User: The target is a PqqD family protein from Nitrospirota, possibly just one domain of it, and the binder is a nanobody.

Target sequence: MLALTILRPSPEVQGSTMEGETVLLNLSTGRYYTLNRLGSVIWEHCTGQSTISDIHAILCDRFEVAPERALDDLVSLVNELIQEGLLQQERR

Starting nanobody: DVQLVESGGGLVNPGGSLRLSCAASGRISSIYRMGWFRQAPGKEREFVVAIFRDGSTDDAVSLEGRFTISRDNAKNTVYLQINSLRPEDTAVYYCASSKSFLIRRDNPEAGYNYWGQGTLVTVSS

Modelled complex:
Amino acid sequence: MLALTILRPSPEVQGSTMEGETVLLNLSTGRYYTLNRLGSVIWEHCTGQSTISDIHAILCDRFEVAPERALDDLVSLVNELIQEGLLQQERR
Amino acid sequence: DVQLVESGGGLVNPGGSLRLSCAASGRISSIYRMGWFRQAPGKEREFVVAIFRDGSTDDAVSLEGRFTISRDNAKNTVYLQINSLRPEDTAVYYCASSKSFLIRRDNPEAGYNYWGQGTLVTVSS
Repeated sequence: MLALTILRPSPEVQGSTMEGETVLLNLSTGRYYTLNRLGSVIWEHCTGQSTISDIHAILCDRFEVAPERALDDLVSLVNELIQEGLLQQERR
Repeated sequence: DVQLVESGGGLVNPGGSLRLSCAASGRISSIYRMGWFRQAPGKEREFVVAIFRDGSTDDAVSLEGRFTISRDNAKNTVYLQINSLRPEDTAVYYCASSKSFLIRRDNPEAGYNYWGQGTLVTVSS
């Protein structure tokens, strides 16, 4: 399930990441958001080529965080990005 | 499921300092960030500052660094240190908690799930 889920930005989203902070604009709602460093790394790997499991491994490699905590944070952010119309998921 | 209790408000002279406390209880393991808002008489409630689970902070740019958030994990308590108090800082100060990583910039309140009752800070003129 997590190894089969691919994530990509929604077509209505404009995003820019600079110095570990990301700004996202949802053009269809006019809402805009920011992400901190951890959230920015997650967002940058949601390119349509990585599974959630791939991203989890990246987080564990780049951050000093317990694997369970990293997975919880990743899943929570992904669900919220989907709910806000910023990401789309695709199953294989 | 989360209860937030503010304390530390009161009457203070201009130029003084005050430290507010917000104690969290209940299902606190799900909290990703905690923040402070304030509402002055006749104004809309505004974002002041927040602290994330990882210790990073997010400040309202307009407040000129006079407001500092900190956290005591052993007590599940966040603090708001207010320095160089001015009469315009008179407001009810609210603590709030969020399960959300996303910071909604066009409506900062939208991501906060639980709110305290507020504590009044009055700066004499």

Where is the site?

Model: It spans a target strand, Arg31 to Leu35, the loop residue Asn36, and helices bearing Leu38, Asp73, Leu77, Glu80 and Leu81. The nanobody's CDR3 loop makes most of the contact. Numbering is sequential along each chain, with no antibody scheme. All structures and binding effects here are computed predictions rather than measurements.

User: What do Ile103Leu and Arg105Asn in the nanobody do to the strength of the complex?

Model: They are predicted to weaken it greatly. In the starting design, Ile103 and Arg105 form backbone hydrogen bonds with target Thr34 and Tyr32, respectively. Arg105 also packs along the target strand and hydrogen-bonds to Thr34. The variant has no reliable pose, and either substitution could be responsible.

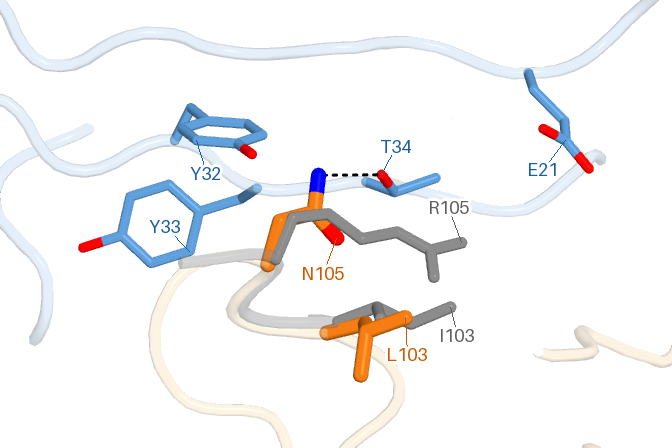
Arg105Asn and Ile103Leu near target Tyr32, Tyr33 and Thr34, with old side chains gray, new ones orange and target residues blue. Dashes in these pictures mark polar contacts in a single prediction; the text follows the consensus of the predictions, so the two can differ.

User: Does Glu109Ala raise, lower or preserve binding?

Model: It preserves predicted binding. Neither side chain at this CDR3 position touches the target consistently, so there seems little to lose. The starting design remains the incumbent, the best so far.

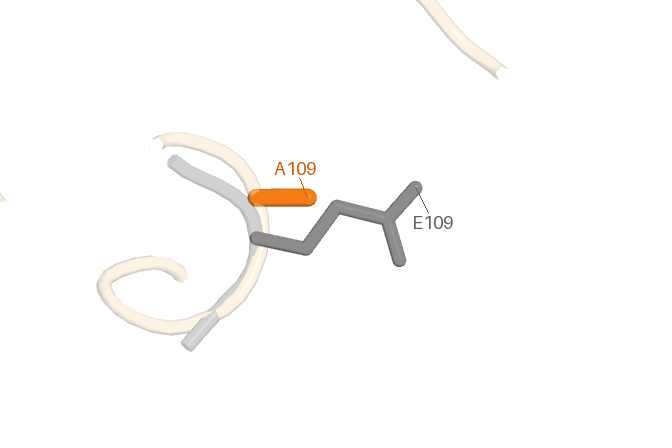
Glu109Ala, with no target residue close enough to draw.

User: Is Asp54Leu with Arg105Ser worth pursuing?

Model: No, it is predicted to bind far worse, with no dependable pose. In the incumbent, CDR2's Asp54 only grazes target Asn36, while Arg105 lies along the strand. I suspect serine is too short to replace it, but the pair leaves that unproven.

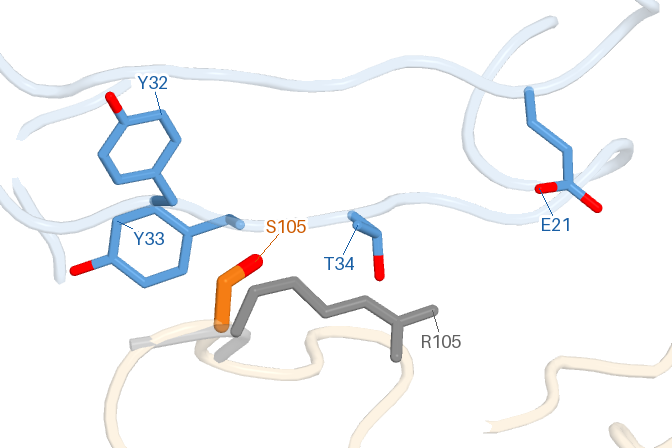
Arg105Ser near target Tyr32, Tyr33 and Thr34.

User: Do Arg104Trp and Asp106Leu help or hurt?

Model: They hurt badly in the prediction. Arg104 packs against target Arg31 and Tyr33, despite sharing Arg31's charge, and Asp106 against target Arg31 and Tyr32. The variant finds no convincing pose. Two hydrophobic replacements may suit this charged edge poorly.

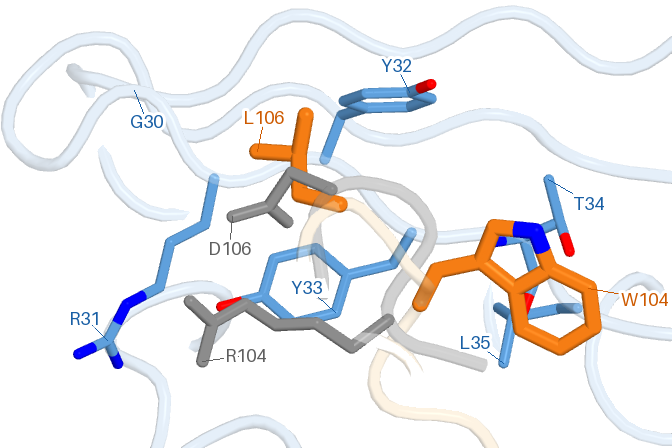
Arg104Trp and Asp106Leu laid onto the earlier design's pose, near target Arg31, Tyr32 and Tyr33.

User: Does Tyr32Leu with Leu102Asn gain or lose affinity?

Model: It loses much of its predicted affinity, and its pose is uncertain. The nanobody's Tyr32, in CDR1, hydrogen-bonds to target Asn36, which a leucine side chain cannot do. Leu102 nestles among target Tyr33, Leu35, Leu81 and Leu86, oily surroundings for a polar asparagine. Either change could be costly.

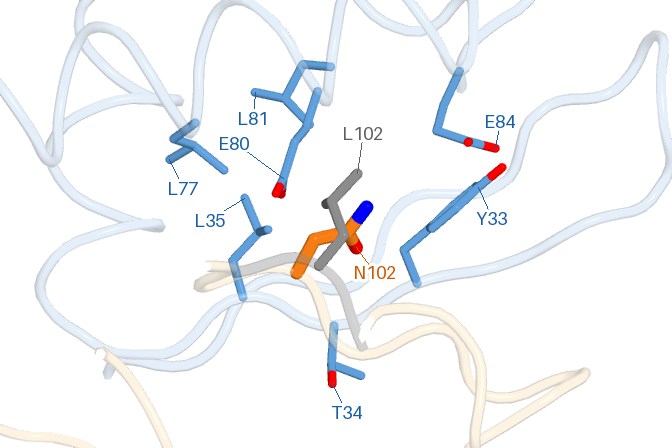
Leu102Asn near target Tyr33, Leu35 and Leu81.

User: Can Phe52Tyr with Phe101Leu be regarded as beneficial?

Model: No, the pair is predicted to be inconsequential. CDR2's position 52 gives up only a glancing contact with target Asn36. Leu101 packs against target Leu38, Asp73 and Leu77 as phenylalanine does, suggesting that an aromatic ring is dispensable.

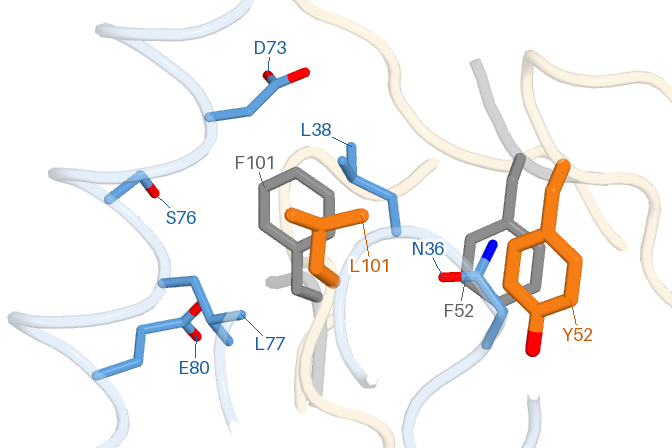
Phe101Leu and Phe52Tyr near target Asn36, Leu38, Asp73 and Leu77.

User: What does Phe101Met do to the complex?

Model: It strengthens it in the prediction, and this design becomes the incumbent. Methionine touches the same target residues, Leu38, Asp73 and Leu77, so the contacts alone don't explain the gain. Its flexible, unbranched chain may fit between the helices more comfortably.

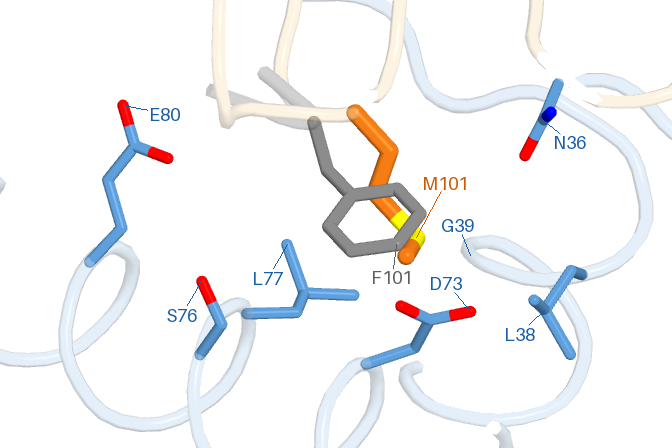
Phe101Met near target Leu38, Asp73 and Leu77.

User: Does Arg105Leu raise, lower or preserve binding?

Model: It lowers predicted binding. Leucine keeps the backbone bond and strand packing but cannot hydrogen-bond to target Thr34. The nanobody's Asp106 also loses its packing against target Arg31 and its bond to the target Tyr32 backbone, while the nanobody's Tyr32 switches from target Asn36 to Asp73. The effect apparently spreads beyond one position.

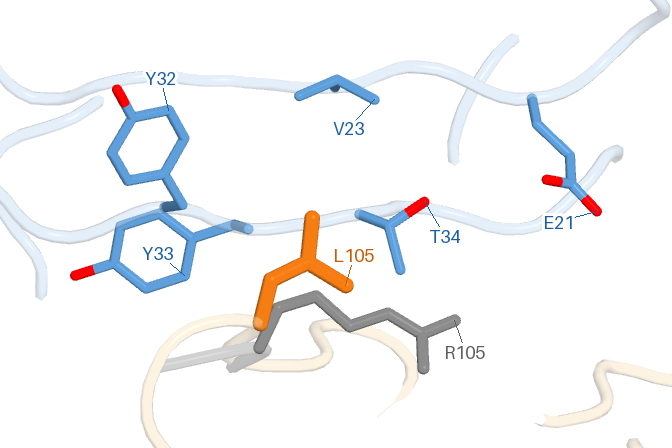
Arg105Leu near target Val23, Tyr32, Tyr33 and Thr34.

User: Is Arg105Leu worth pursuing alongside Ala110Glu?

Model: No, this design is expected to bind worse than the incumbent. Glu110, like alanine, finds no lasting partner. Leu105 adds packing against target Val23, and the nanobody's Asp54 and Ser56 bond to target Asn36 in place of its Tyr32. Yet the hydrogen bonds from position 105 to target Thr34 and from Asp106 to the strand are again missing.

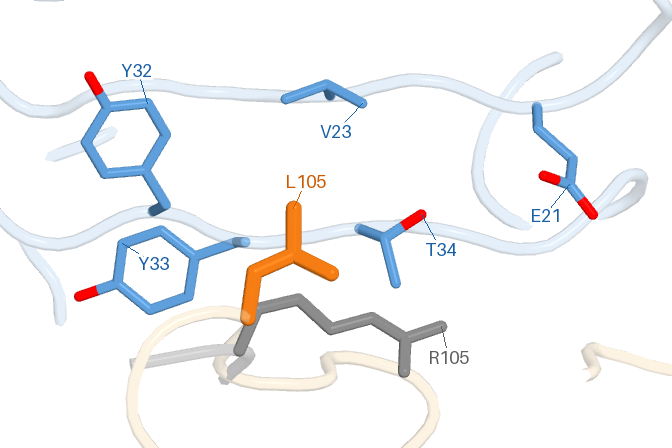
Arg105Leu near target Val23 and the strand from Tyr32 to Thr34.

User: Does Ile103Gln help or hurt?

Model: Neither, by the prediction. Glutamine retains the backbone bond with target Thr34 and adds another hydrogen bond to it. That may merely replace a bond to water, and the incumbent stays.

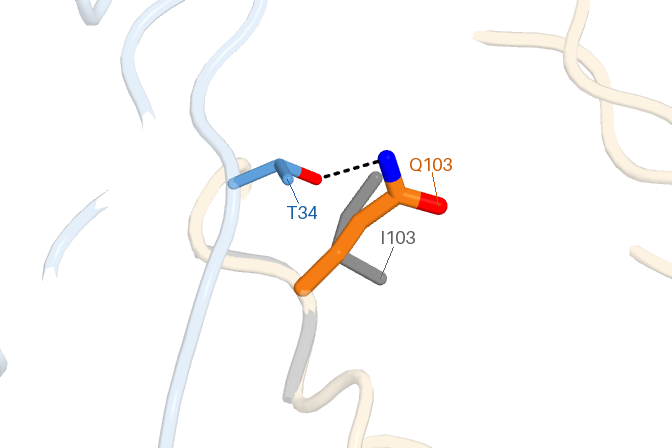
Ile103Gln beside target Thr34.

User: Does Ile103Val gain or lose affinity?

Model: Neither; predicted affinity is conserved, so the incumbent keeps isoleucine. The smaller valine makes the same backbone bond with target Thr34, suggesting that this position works mainly through its backbone.

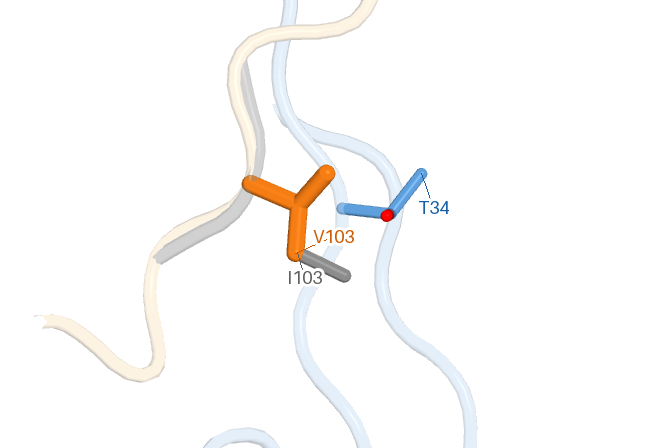
Ile103Val beside target Thr34.

User: Can Ser29Ala with Arg105Asp be regarded as beneficial?

Model: No, it is predicted to be very detrimental. Ala29, in CDR1, preserves the backbone bond to target Arg69. Asp105 keeps both hydrogen bonds to the strand but stops packing against target Thr34, and the nanobody's Asp106 loses its hold on target Tyr32. Hydrogen bonding at 105 seems insufficient; length or charge may matter too.

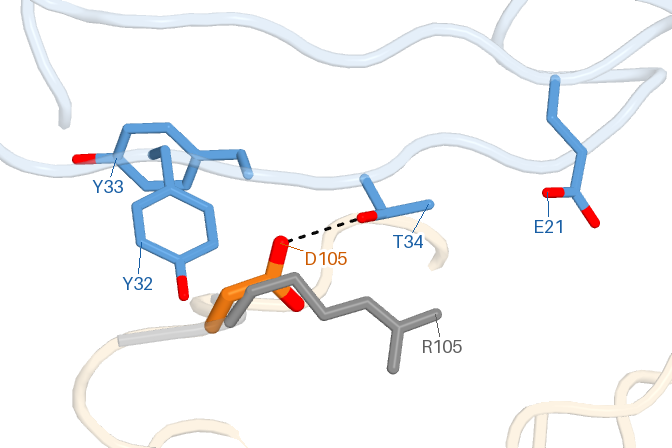
Arg105Asp near target Glu21, Tyr32, Tyr33 and Thr34.

User: What do Ser29Glu and Arg105Tyr do to the complex?

Model: They weaken it sharply in the model. Glu29 loses the backbone bond to target Arg69 and only brushes it. Tyr105 keeps its backbone bond but loses packing against target Tyr33 and the hydrogen bond to Thr34. The nanobody's Asp106 and Tyr32 also shed contacts, so blame is hard to assign.

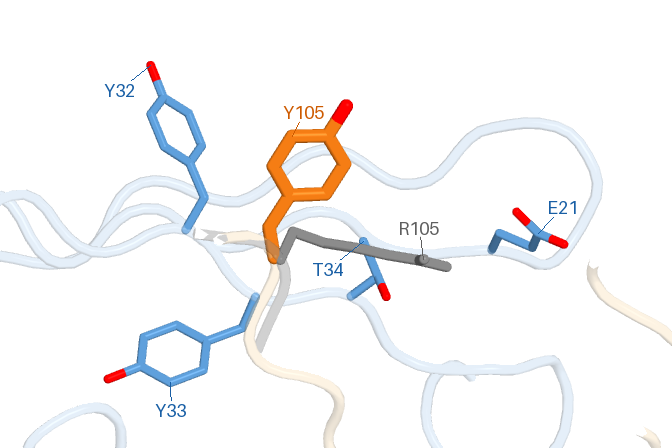
Arg105Tyr near target Glu21, Tyr32, Tyr33 and Thr34.

User: Do Ser100Thr and Leu102Phe raise, lower or preserve binding?

Model: They lower predicted binding greatly. Thr100 merely packs against target Glu80, where serine forms a hydrogen bond. Phe102 fills much the same pocket as leucine but touches target Glu84 instead of Leu86, and the nanobody's Arg105 slips off target Tyr33. The lost bond, the larger ring or both could account for it.

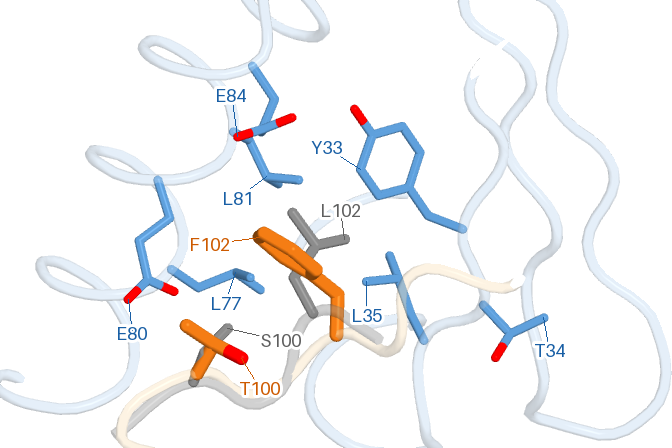
Leu102Phe and Ser100Thr near target Tyr33, Leu35, Glu80 and Leu81.

User: Is Leu102Tyr with Asp106Tyr worth pursuing?

Model: No, it is predicted to bind much worse, and cannot be placed reliably. Tyrosine brings bulk and a hydroxyl to Leu102's largely nonpolar pocket, while replacing Asp106 removes a negative charge beside target Arg31. Either could disrupt the fit.

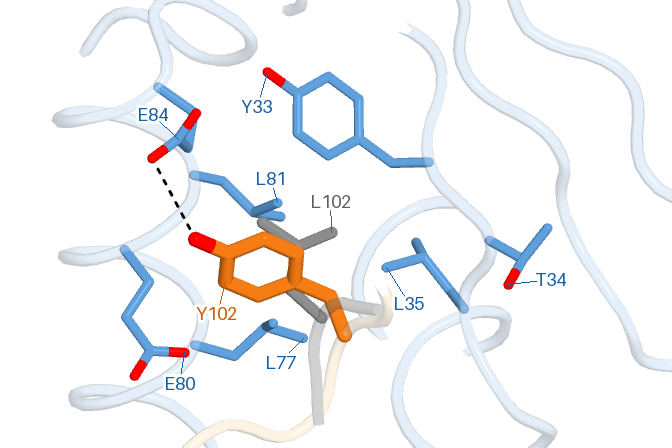
Leu102Tyr near target Tyr33, Leu35 and Leu81.

User: Does Ser30Asp help or hurt?

Model: Neither, as modelled. This CDR1 position has no steady contact before or after, so the new charge apparently finds no partner. The incumbent stays.

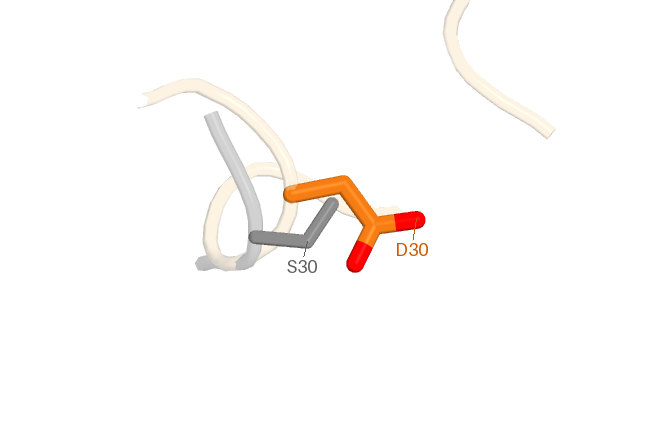
Ser30Asp, with no target residue within drawing range.

User: Does Ile103Val with Ala110Glu gain or lose affinity?

Model: It gains predicted affinity and becomes the incumbent, with Met101 retained. Val103 keeps the backbone bond to target Thr34. Glu110, where alanine made no steady contact, forms a salt bridge with target Arg31. So does Asp106, though it loses its bond to the target Tyr32 backbone, and Arg104 bridges to target Glu84.

This charge pairing is a plausible cause, since Val103 alone is neutral. But Glu110 never appears alone, and makes no bridge alongside Leu105, so the gain belongs to the pair.

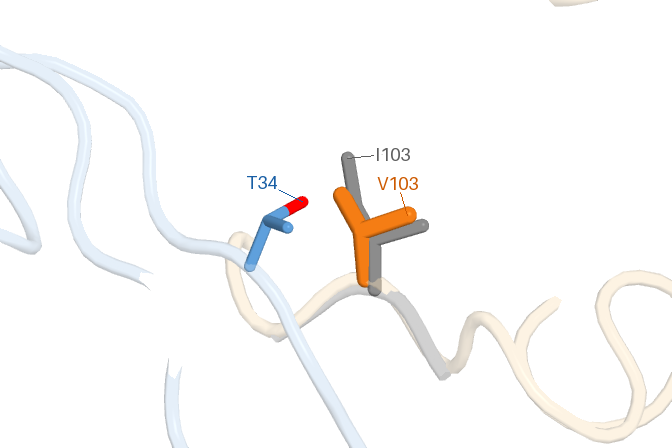
Ile103Val beside target Thr34.

User: Can Ser30Asp with Glu109Ala be regarded as beneficial now?

Model: No, it is inconsequential in the prediction, and the incumbent stands. Neither position engages the target steadily, before or after. Elsewhere, Arg104 gains packing against target Glu84 and Ser29 loses its backbone bond to target Arg69.

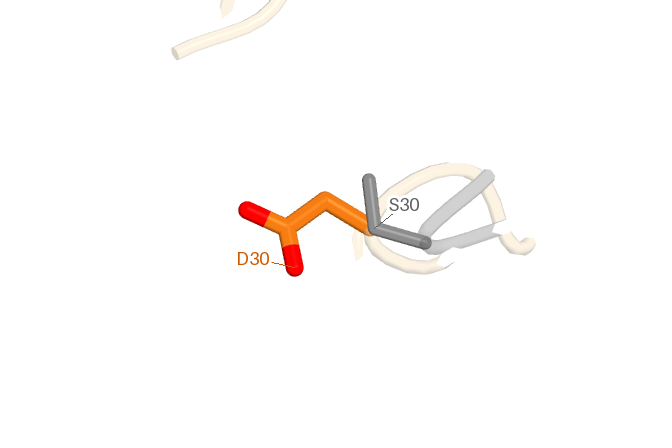
Ser30Asp, with no target residue near enough to show.

User: What does Arg105Leu do to this incumbent's complex?

Model: It is predicted to weaken it. Leucine keeps the backbone bond and strand packing, and the only contact lost is the hydrogen bond to target Thr34. That suggests arginine's polar tip matters as well as its long stem.

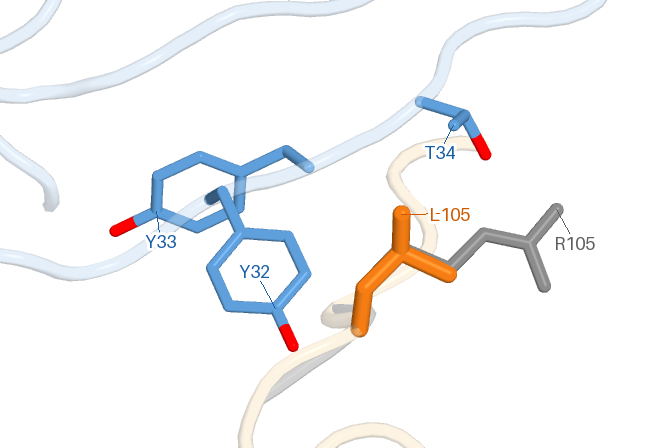
Arg105Leu against target Tyr32, Tyr33 and Thr34.

User: Which design is best overall?

Model: The one carrying Phe101Met, Ile103Val and Ala110Glu. It is predicted to bind better than the start, with moderate confidence in the modelled interface.

Final nanobody: DVQLVESGGGLVNPGGSLRLSCAASGRISSIYRMGWFRQAPGKEREFVVAIFRDGSTDDAVSLEGRFTISRDNAKNTVYLQINSLRPEDTAVYYCASSKSMLVRRDNPEEGYNYWGQGTLVTVSS

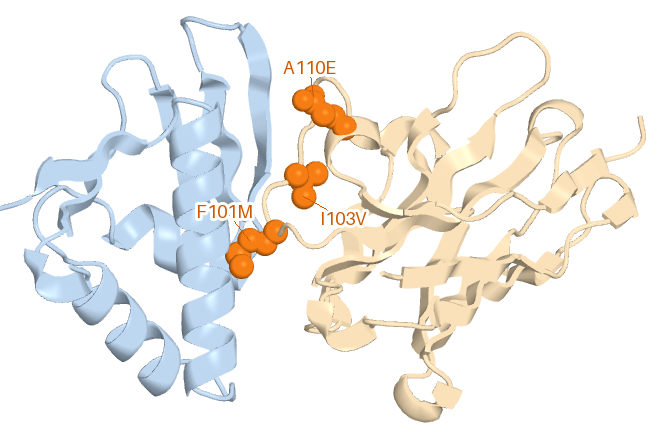
The whole final complex, target pale blue and nanobody pale orange, with side chains that differ from the start as orange spheres.

User: What does this target want from a binder?

Model: The predictions favor a CDR3 that pairs with the target strand through the backbones of 103 and 105. Position 103 accepts isoleucine, valine or glutamine, but 105 favors arginine, which both packs and hydrogen-bonds there. Every design replacing it fares worse, though only leucine is tried alone.

Against the helices, they favor flexible, nonpolar methionine at 101, which in the final design contacts target Leu38, Gly39, Ile42, Asp73 and Leu77. Keep leucine at 102 and serine at 100, the latter bonded to target Glu80. Polar or aromatic replacements at 102 look risky, though each comes with another substitution.

Around that core, they favor complementary charges: Asp106 and Glu110 facing target Arg31, and Arg104 facing target Glu80 and Glu84. Avoid making 104 and 106 hydrophobic together, and expect little from the substitutions tried at 30 and 109, which make no steady contact with the target.